# A minibinder against a lactose/cellobiose-specific IIB subunit

The surface covered by this binder was a patchwork of loops, helix and strand on the lactose/cellobiose-specific IIB subunit of a bacterial phosphotransferase system. Glycines and threonines lay among hydrophobic side chains, lysines and other polar groups.

Target sequence: MKKILVATGTSVNKMKFAVETIKNYCANKNVECEVKGVNIYEMKLEEENPDVLVVIGPSDIKTDIPIIMGTAFITKMGMDKTCDEILSHL

Starting minibinder, 89 residues: SNLSKKEKEKIIKKVLKKLRKELKKILIESFSDDMSEEEKKRKIKLYGNQFIQAAAHHIQYFFSGEIKTEKQFEDGAEVIKESLKDMRQ

Here is the predicted structure of the unmutated complex.
Amino acid sequence: MKKILVATGTSVNKMKFAVETIKNYCANKNVECEVKGVNIYEMKLEEENPDVLVVIGPSDIKTDIPIIMGTAFITKMGMDKTCDEILSHL
Amino acid sequence: SNLSKKEKEKIIKKVLKKLRKELKKILIESFSDDMSEEEKKRKIKLYGNQFIQAAAHHIQYFFSGEIKTEKQFEDGAEVIKESLKDMRQ
């Protein structure tokens, strides 16, 4: 099963909103995936081993895992485009 | 009607300056008496970086034409404010 990890250093509410939006988008597209939210400062990326990492906030993460910036989940503009980009890595 | 680049730049400066002021106030009011200076500095850096990212994203949508009017730009700034208020937690 493909795994999407949503990492934020901001509020739990913003994490939950992003996770739920991505889950709903996957469901509408009939894409089977796991979507999990984590605190970026507590994240154990090697243990999580996602197919794509969505970052909401500043980061200097170095990884071979595809990183998608989730700024659209803050501004609520272009969320569909961001979700399409996320799915393109599954 | 169509806004010129110069008119858009004026609107951007006005609206985002107000937003930054409001968010800074919200952040400072969230500091507790027992919060260390190092923790305050970390939150200021995080909050500031989040604002910069959101503002840049919002500006791009104004110049691309997805946001067409000053009112629409102001409304989007309110959405950003609500989204970033939770950074206090």
């Amino acid at each position: 099963m493909k795994k999407i990890l949503v990492a934020t250093g901001t509020s739990v509410n913003k994490m939950k909103f992003a996770v739920e939006t991505i889950k709903n988008y996957c469901a509408n597209k009939n894409v089977e995936c796991e979507v999990k939210g984590v605190n970026i400062y507590e994240m154990k990326l090697e243990e999580e081993n996602p197919d794509v990492l969505v970052v909401i906030g500043p980061s200097d993460i170095k990884t071979d895992i595809p990183i998608i910036m989730g700024t659209a989940f803050i501004t609520k503009m272009g969320m569909d485009k961001t979700c399409d980009e996320i799915l393109s890595h599954l | 009607s169509n806004l010129s680049k110069k008119e858009k730049e004026k609107i951007i400066k006005k609206v985002l300056k107000k937003l930054r002021k409001e968010l800074k106030k919200i952040l400072i009011e969230s500091f507790s008496d027992d919060m260390s200076e190092e923790e305050k500095k970390r939150k200021i850096k995080l909050y500031g970086n989040q604002f910069i990212q959101a503002a840049a994203h919002h500006i791009q949508y104004f110049f691309s034409g997805e946001i067409k009017t000053e009112k629409q730009f102001e409304d989007g700034a309110e959405v950003i404010k609500e989204s970033l208020k939770d950074m206090r937690q």

Every verdict on binding here was computed from predicted structures, and nothing was measured.

At the outset, binder helix 2 ran from target T10, G57 and P58 to the target stretch between T71 and G78. Binder helix 3 met target I74, T75 and K76, as well as N13 and K14. Each step made one mutation in the incumbent, the best design up to that point, and was judged against it.

## Step 1: S83T

S83T, in binder helix 3, was predicted to be damaging. The serine had hydrogen-bonded to target K14 and the backbone of I74, whereas the threonine variant could not be placed reliably on the target. Since threonine retains a hydroxyl, its extra methyl group may have crowded the site or strained the helix. Serine stayed.

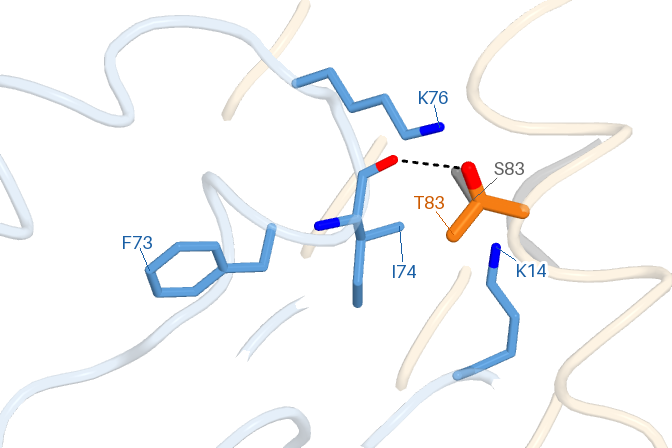
S83T beside target K14, F73, I74 and K76, with the old side chain gray, the new one orange and target residues blue. Here and below, any dashes link polar atoms that lie close in one sampled model; only those that persist from model to model count as bonds in the text.

## Step 2: H57Y

The prediction for H57Y, in helix 2, was also damaging. The histidine had nestled among target T71, A72, T75 and M77, with a hydrogen bond to T75. Tyrosine gave no dependable binding arrangement and was dropped. Its longer side chain probably could not reproduce that fit.

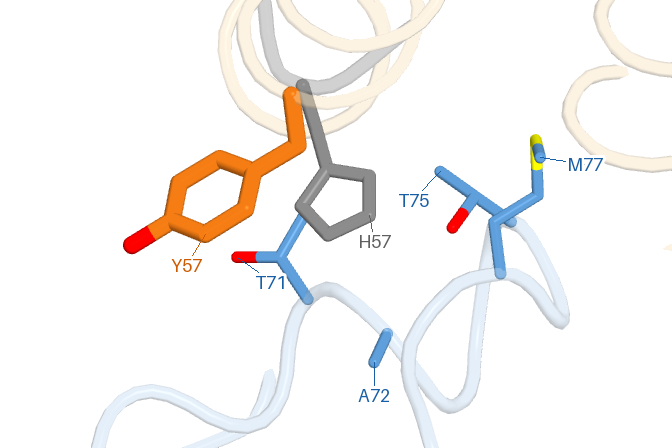
H57Y overlaid on the incumbent's pose, with target T71, A72, T75 and M77.

## Step 3: D86K

Reversing a charge in helix 3 with D86K was predicted to be severely damaging. The aspartate had rested against target N13 and hydrogen-bonded to it; with lysine, the binder's placement became uncertain. Repulsion from neighboring target K14 was a plausible cause. The incumbent stood.

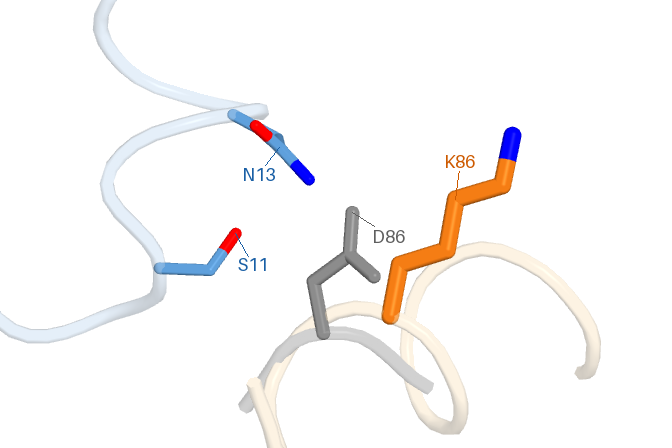
D86K overlaid on the incumbent's pose, with target S11 and N13.

## Step 4: D86N

D86N, at the same position, was likewise predicted to be severely damaging and was discarded. No reliable complex emerged, although asparagine resembles aspartate in shape and could in principle still hydrogen-bond to target N13. This suggested that the negative charge itself mattered.

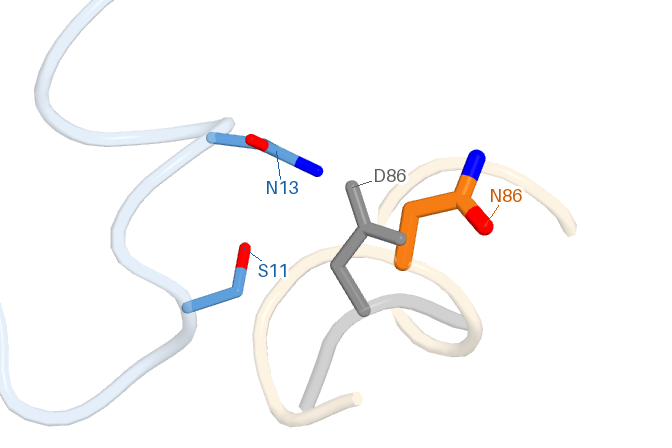
D86N superimposed on the incumbent's pose, near target S11 and N13.

## Step 5: A54L

A54L, in helix 2, was predicted to be tolerated. Alanine had only grazed target T71, I74 and T75, while leucine pressed against T71 and I74, and binder H57 gained a hydrogen bond to the backbone of target M77. However, binder V79 and I80 lost their packing on target K76 and T75, and binder S83 its hydrogen bond to target K14. Gains and losses apparently cancelled, and alanine remained.

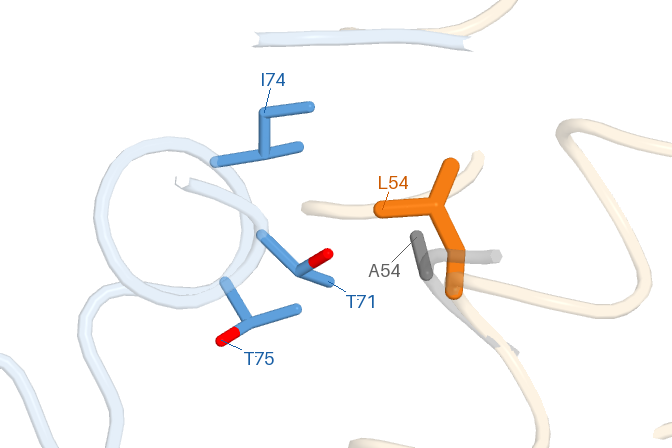
A54L with target T71, I74 and T75.

## Step 6: H57E

Placing an acid in helix 2 through H57E was predicted to be severely damaging. The histidine's contacts with target T71, A72, T75 and M77 gave way to an ill-defined complex. Glutamate lacks the flat ring, and its charge would probably be costly to bury among these uncharged residues. Histidine was kept.

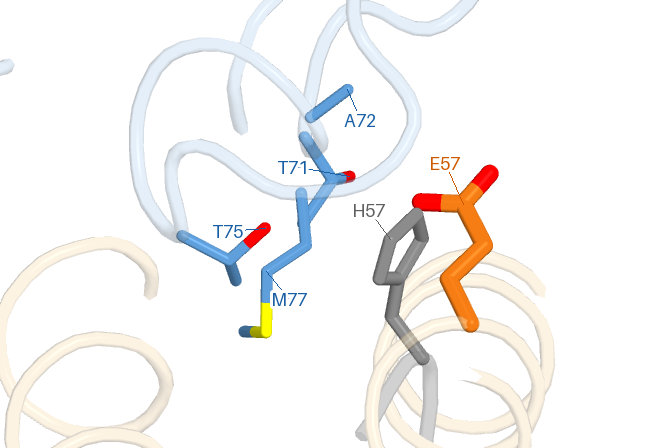
H57E with target T71, A72, T75 and M77.

## Step 7: Y61S

Y61S, a turn farther along helix 2, was predicted to be severely damaging as well. The tyrosine had lain across target M77 and G78, and the serine variant found no convincing position. Serine was presumably too short to cover this loop, and it was not adopted.

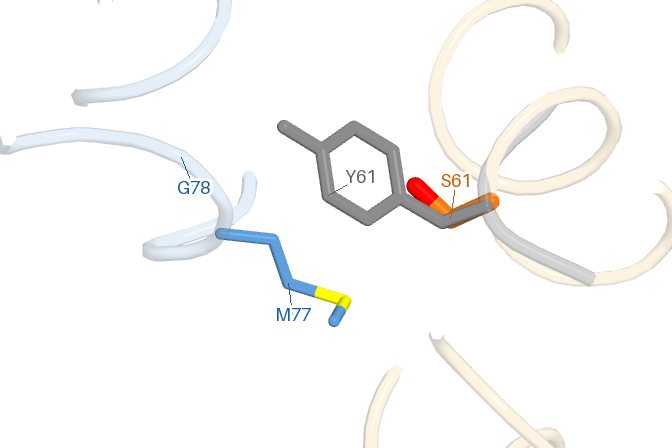
Y61S overlaid on the incumbent's pose, with target M77 and G78.

## Step 8: L46V

Shortening a helix 2 side chain with L46V was tolerated in the prediction. Leucine had leaned on target P58, whereas valine merely brushed target T10 and Y41. The leucine's contact with the proline therefore seemed dispensable, but with nothing gained the incumbent stood.

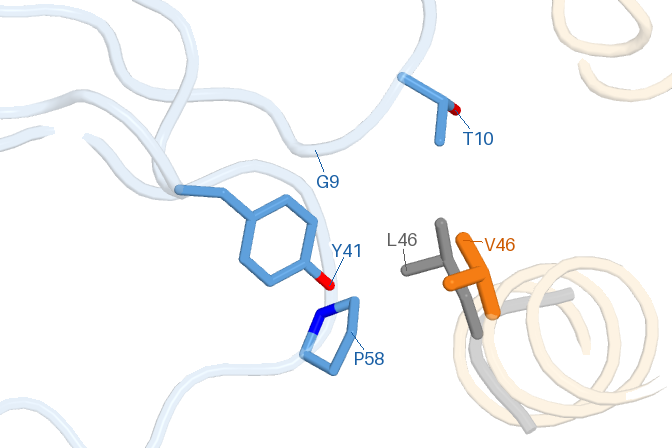
L46V with target G9, T10, Y41 and P58.

## Step 9: H58L

H58L, in helix 2, was predicted to be advantageous and entered the incumbent. Histidine had scarcely reached target M77, but leucine settled against it, plausibly a better match for the nonpolar methionine. Binder Y61 exchanged packing on target G78 for a hydrogen bond to its backbone, while binder L46 and V79 picked up target G9 and T75, respectively.

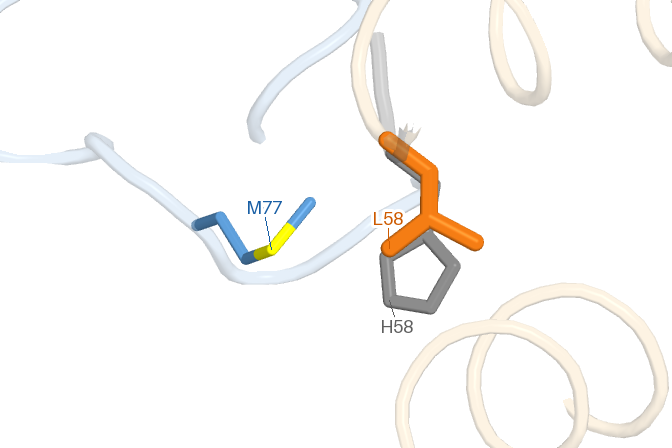
H58L beside target M77.

## Step 10: Q50S

The prediction showed Q50S, in helix 2, to be tolerated. Glutamine had hydrogen-bonded to the backbone of target I56 and lain against G57; serine only skimmed target G57 and P58. Binder D86 also lost its hydrogen bond to target N13. The contacts did not explain why these losses cost so little. Glutamine was retained.

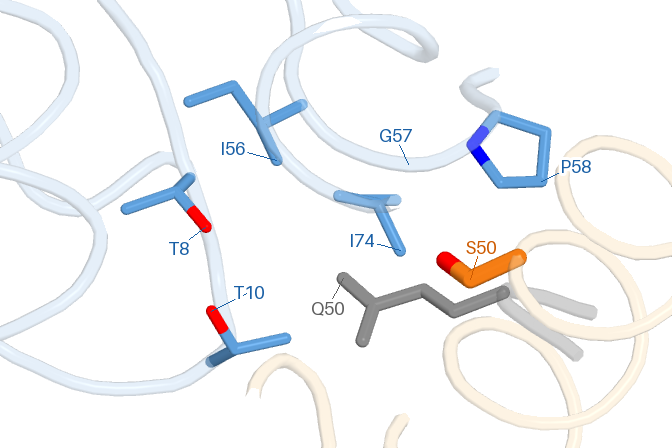
Q50S with target T10, I56, G57 and P58.

## Step 11: Y47H

Exchanging rings in helix 2 with Y47H was predicted to be advantageous, and the mutation was carried forward. Tyrosine had had no consistent partner, whereas histidine met target T10, perhaps because the smaller ring fitted more easily beside that loop. Binder Q53 gained contact with target G57, although binder L46 left target G9 and binder Q50 lost its bond to the target I56 backbone.

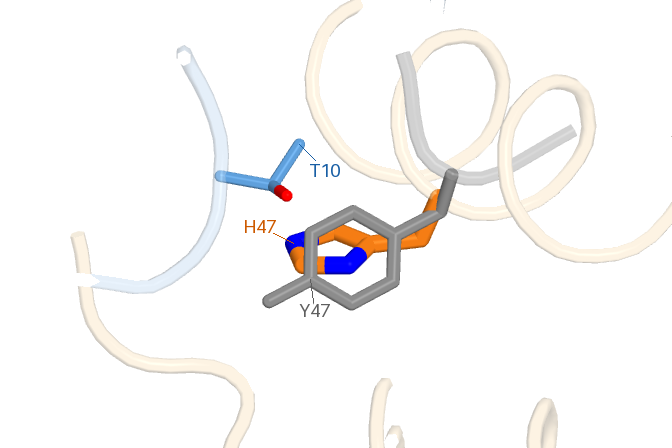
Y47H beside target T10.

## Step 12: D86E

D86E, which lengthened the acid in helix 3, was predicted to be damaging and was set aside. Aspartate's hydrogen bond to target N13 gave way to glancing contacts with S11, N13 and K14, and binder Q53 slipped off target G57. The penalty was milder than those seen earlier for lysine and asparagine, suggesting that both charge and reach counted.

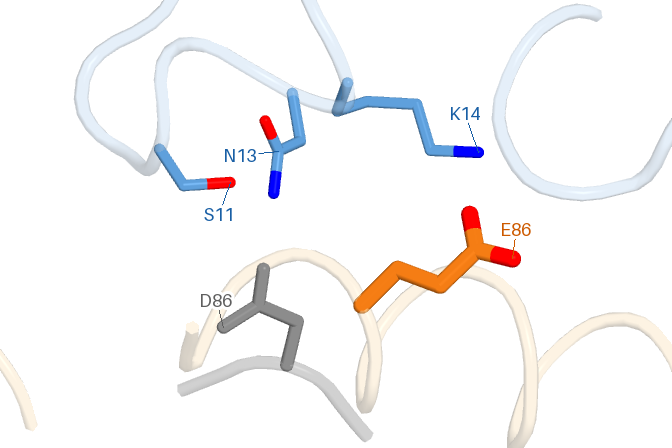
D86E with target S11, N13 and K14.

## Step 13: Y61K

Y61K, in helix 2, was predicted to be severely damaging. Tyrosine had covered target M77, and the lysine variant had no trustworthy placement. Taken with Y61S, this implied that neither a hydroxyl nor a long, flexible chain could stand in for the broad aromatic face. Tyrosine stayed.

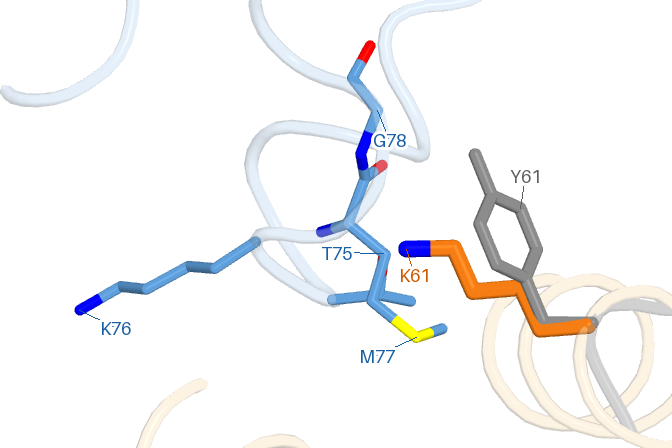
Y61K superimposed on the incumbent's pose, with target T75, K76, M77 and G78.

## Step 14: N49E

An advantageous prediction followed N49E, in helix 2, and this variant became the incumbent. Both side chains rested on target P58. Meanwhile binder Q53 lost contact with that proline, and binder S83 lost its hydrogen bond to target K14, so the contacts did not account for the gain. Glutamate's greater preference for helices may have contributed.

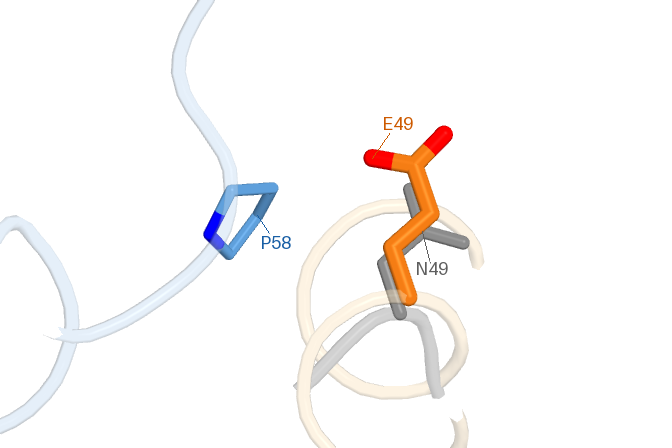
N49E beside target P58.

## Step 15: I26A

I26A, in helix 1, was predicted to be advantageous and was kept. Neither residue made lasting contact with the target, yet the interface shifted. Binder Q50 gained packing on target G57, and binder D86 a hydrogen bond to target S11 and packing on N13. Binder L46 left target T10 and P58, and binder S83 lost its bond to the target I74 backbone. The smaller side chain may have let the helices settle differently.

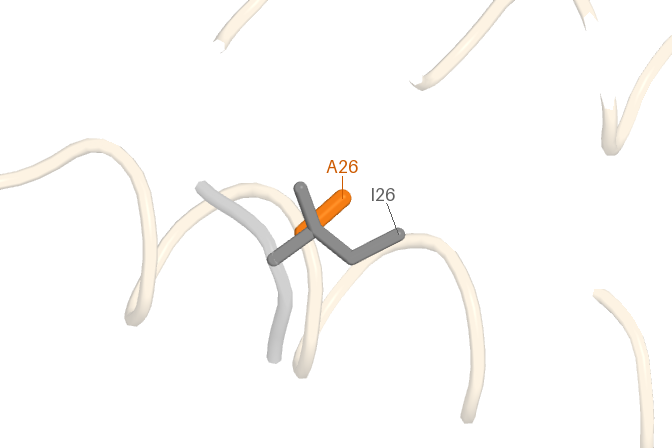
I26A, with no target residue close enough to be drawn.

## Step 16: H57I

For H57I, in helix 2, the predicted effect was severely damaging, and the incumbent stood. The variant yielded no well-defined complex. Isoleucine is hydrophobic enough for target A72 and M77, but cannot replace the hydrogen bond to target T75. Together with the tyrosine and glutamate results, this pointed to a need for a compact ring with a well-placed polar atom.

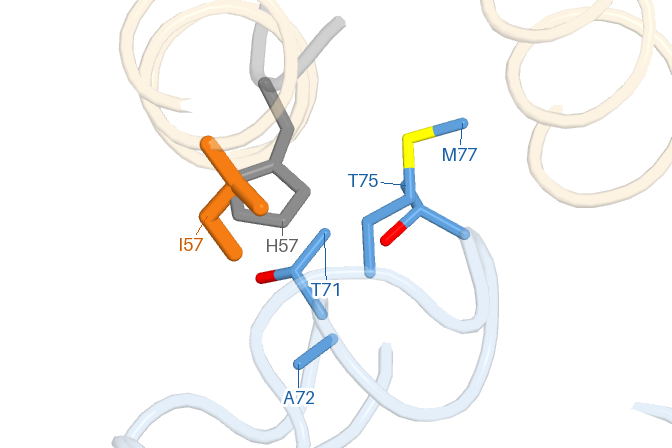
H57I with target T71, A72, T75 and M77.

## Step 17: L46F

Enlarging a helix 2 side chain with L46F was predicted to be severely damaging. Leucine had by now come to rest on target Y41; phenylalanine lay instead against target G9, G57 and P58. Binder Q50 lost its hydrogen bond to target T10, while the backbone of binder S83 gained one to target K14. The ring may have wedged between the target's loops and disturbed the fit. Leucine remained.

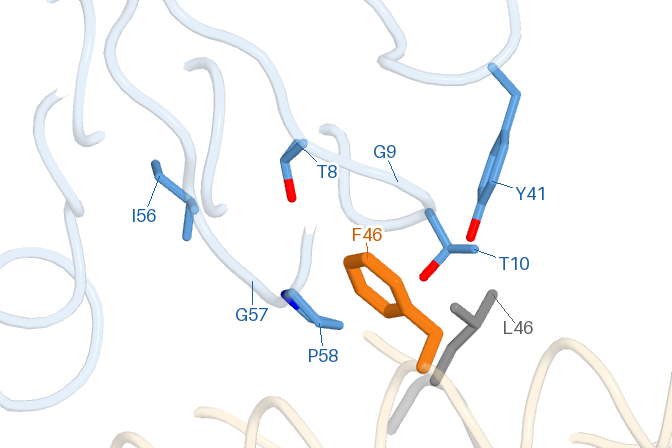
L46F with target G9, T10, Y41, G57 and P58.

## Step 18: L46I

L46I, at the same position, was predicted to be tolerated, though it did not displace the incumbent. Isoleucine traded leucine's contact with target Y41 for target T10 and P58. As with valine, a modest aliphatic side chain seemed able to change partners at little cost.

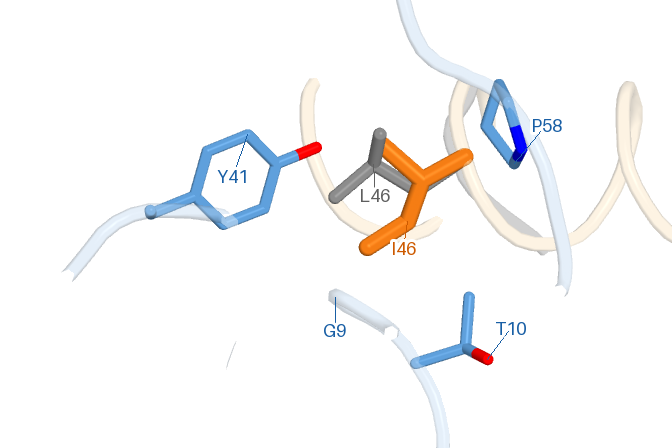
L46I with target G9, T10, Y41 and P58.

## Step 19: Q50R

Q50R, in helix 2, was predicted to be severely damaging and was rejected. Glutamine had hydrogen-bonded to target T10 while fitting among T10, G57 and I74; with arginine, the binding geometry was unresolved. Since serine had been tolerated earlier, added bulk or positive charge was a likelier cause than loss of the amide.

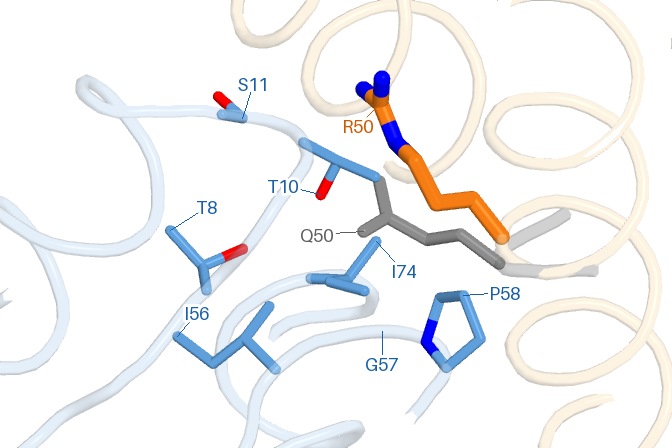
Q50R overlaid on the incumbent's pose, with target T10, I56, G57 and I74.

## The resulting design: I26A/Y47H/N49E/H58L

The best design overall carried I26A/Y47H/N49E/H58L. It was predicted to be far better than the starting binder, and its interface was modelled with confidence.

Final sequence: SNLSKKEKEKIIKKVLKKLRKELKKALIESFSDDMSEEEKKRKIKLHGEQFIQAAAHLIQYFFSGEIKTEKQFEDGAEVIKESLKDMRQ

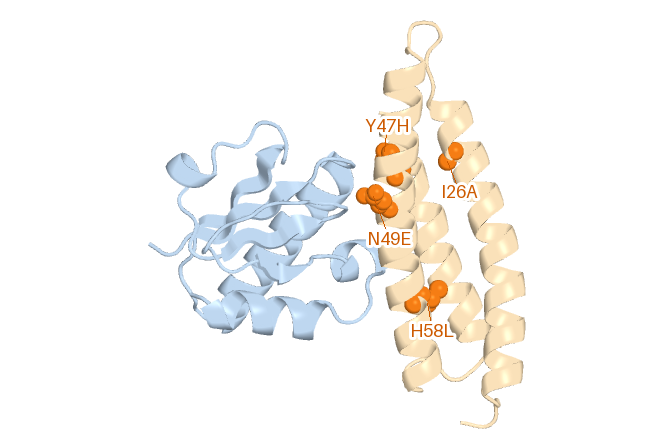
The whole final complex, with the target pale blue, the binder pale orange and the side chains of I26A/Y47H/N49E/H58L as orange spheres.

## What this target wanted from a binder

The predictions favored close coverage of target M77 and its neighbors by binder helix 2. This came from histidine at 57, hydrogen-bonded to target T75, a nonpolar leucine at binder 58 and an aromatic tyrosine at binder 61. In helix 3 they favored a short acid at 86, which in the final model hydrogen-bonded to target S11 and N13 and formed a salt bridge with K14. Binder V79 and I80 added hydrophobic packing around target T75, but were never varied.

Opposite the target loops bearing T10 and P58, the predictions favored histidine at binder 47 and glutamate at 49. They allowed leucine, isoleucine or valine at 46, and glutamine or serine at 50. Away from the interface, alanine was preferred to isoleucine at binder 26.

They disfavored an aromatic ring at binder 46, arginine at 50, threonine at 83, and every replacement tried for H57, Y61 and D86. Even conservative mutations could be costly, which suggested that exact length and shape mattered alongside chemical class.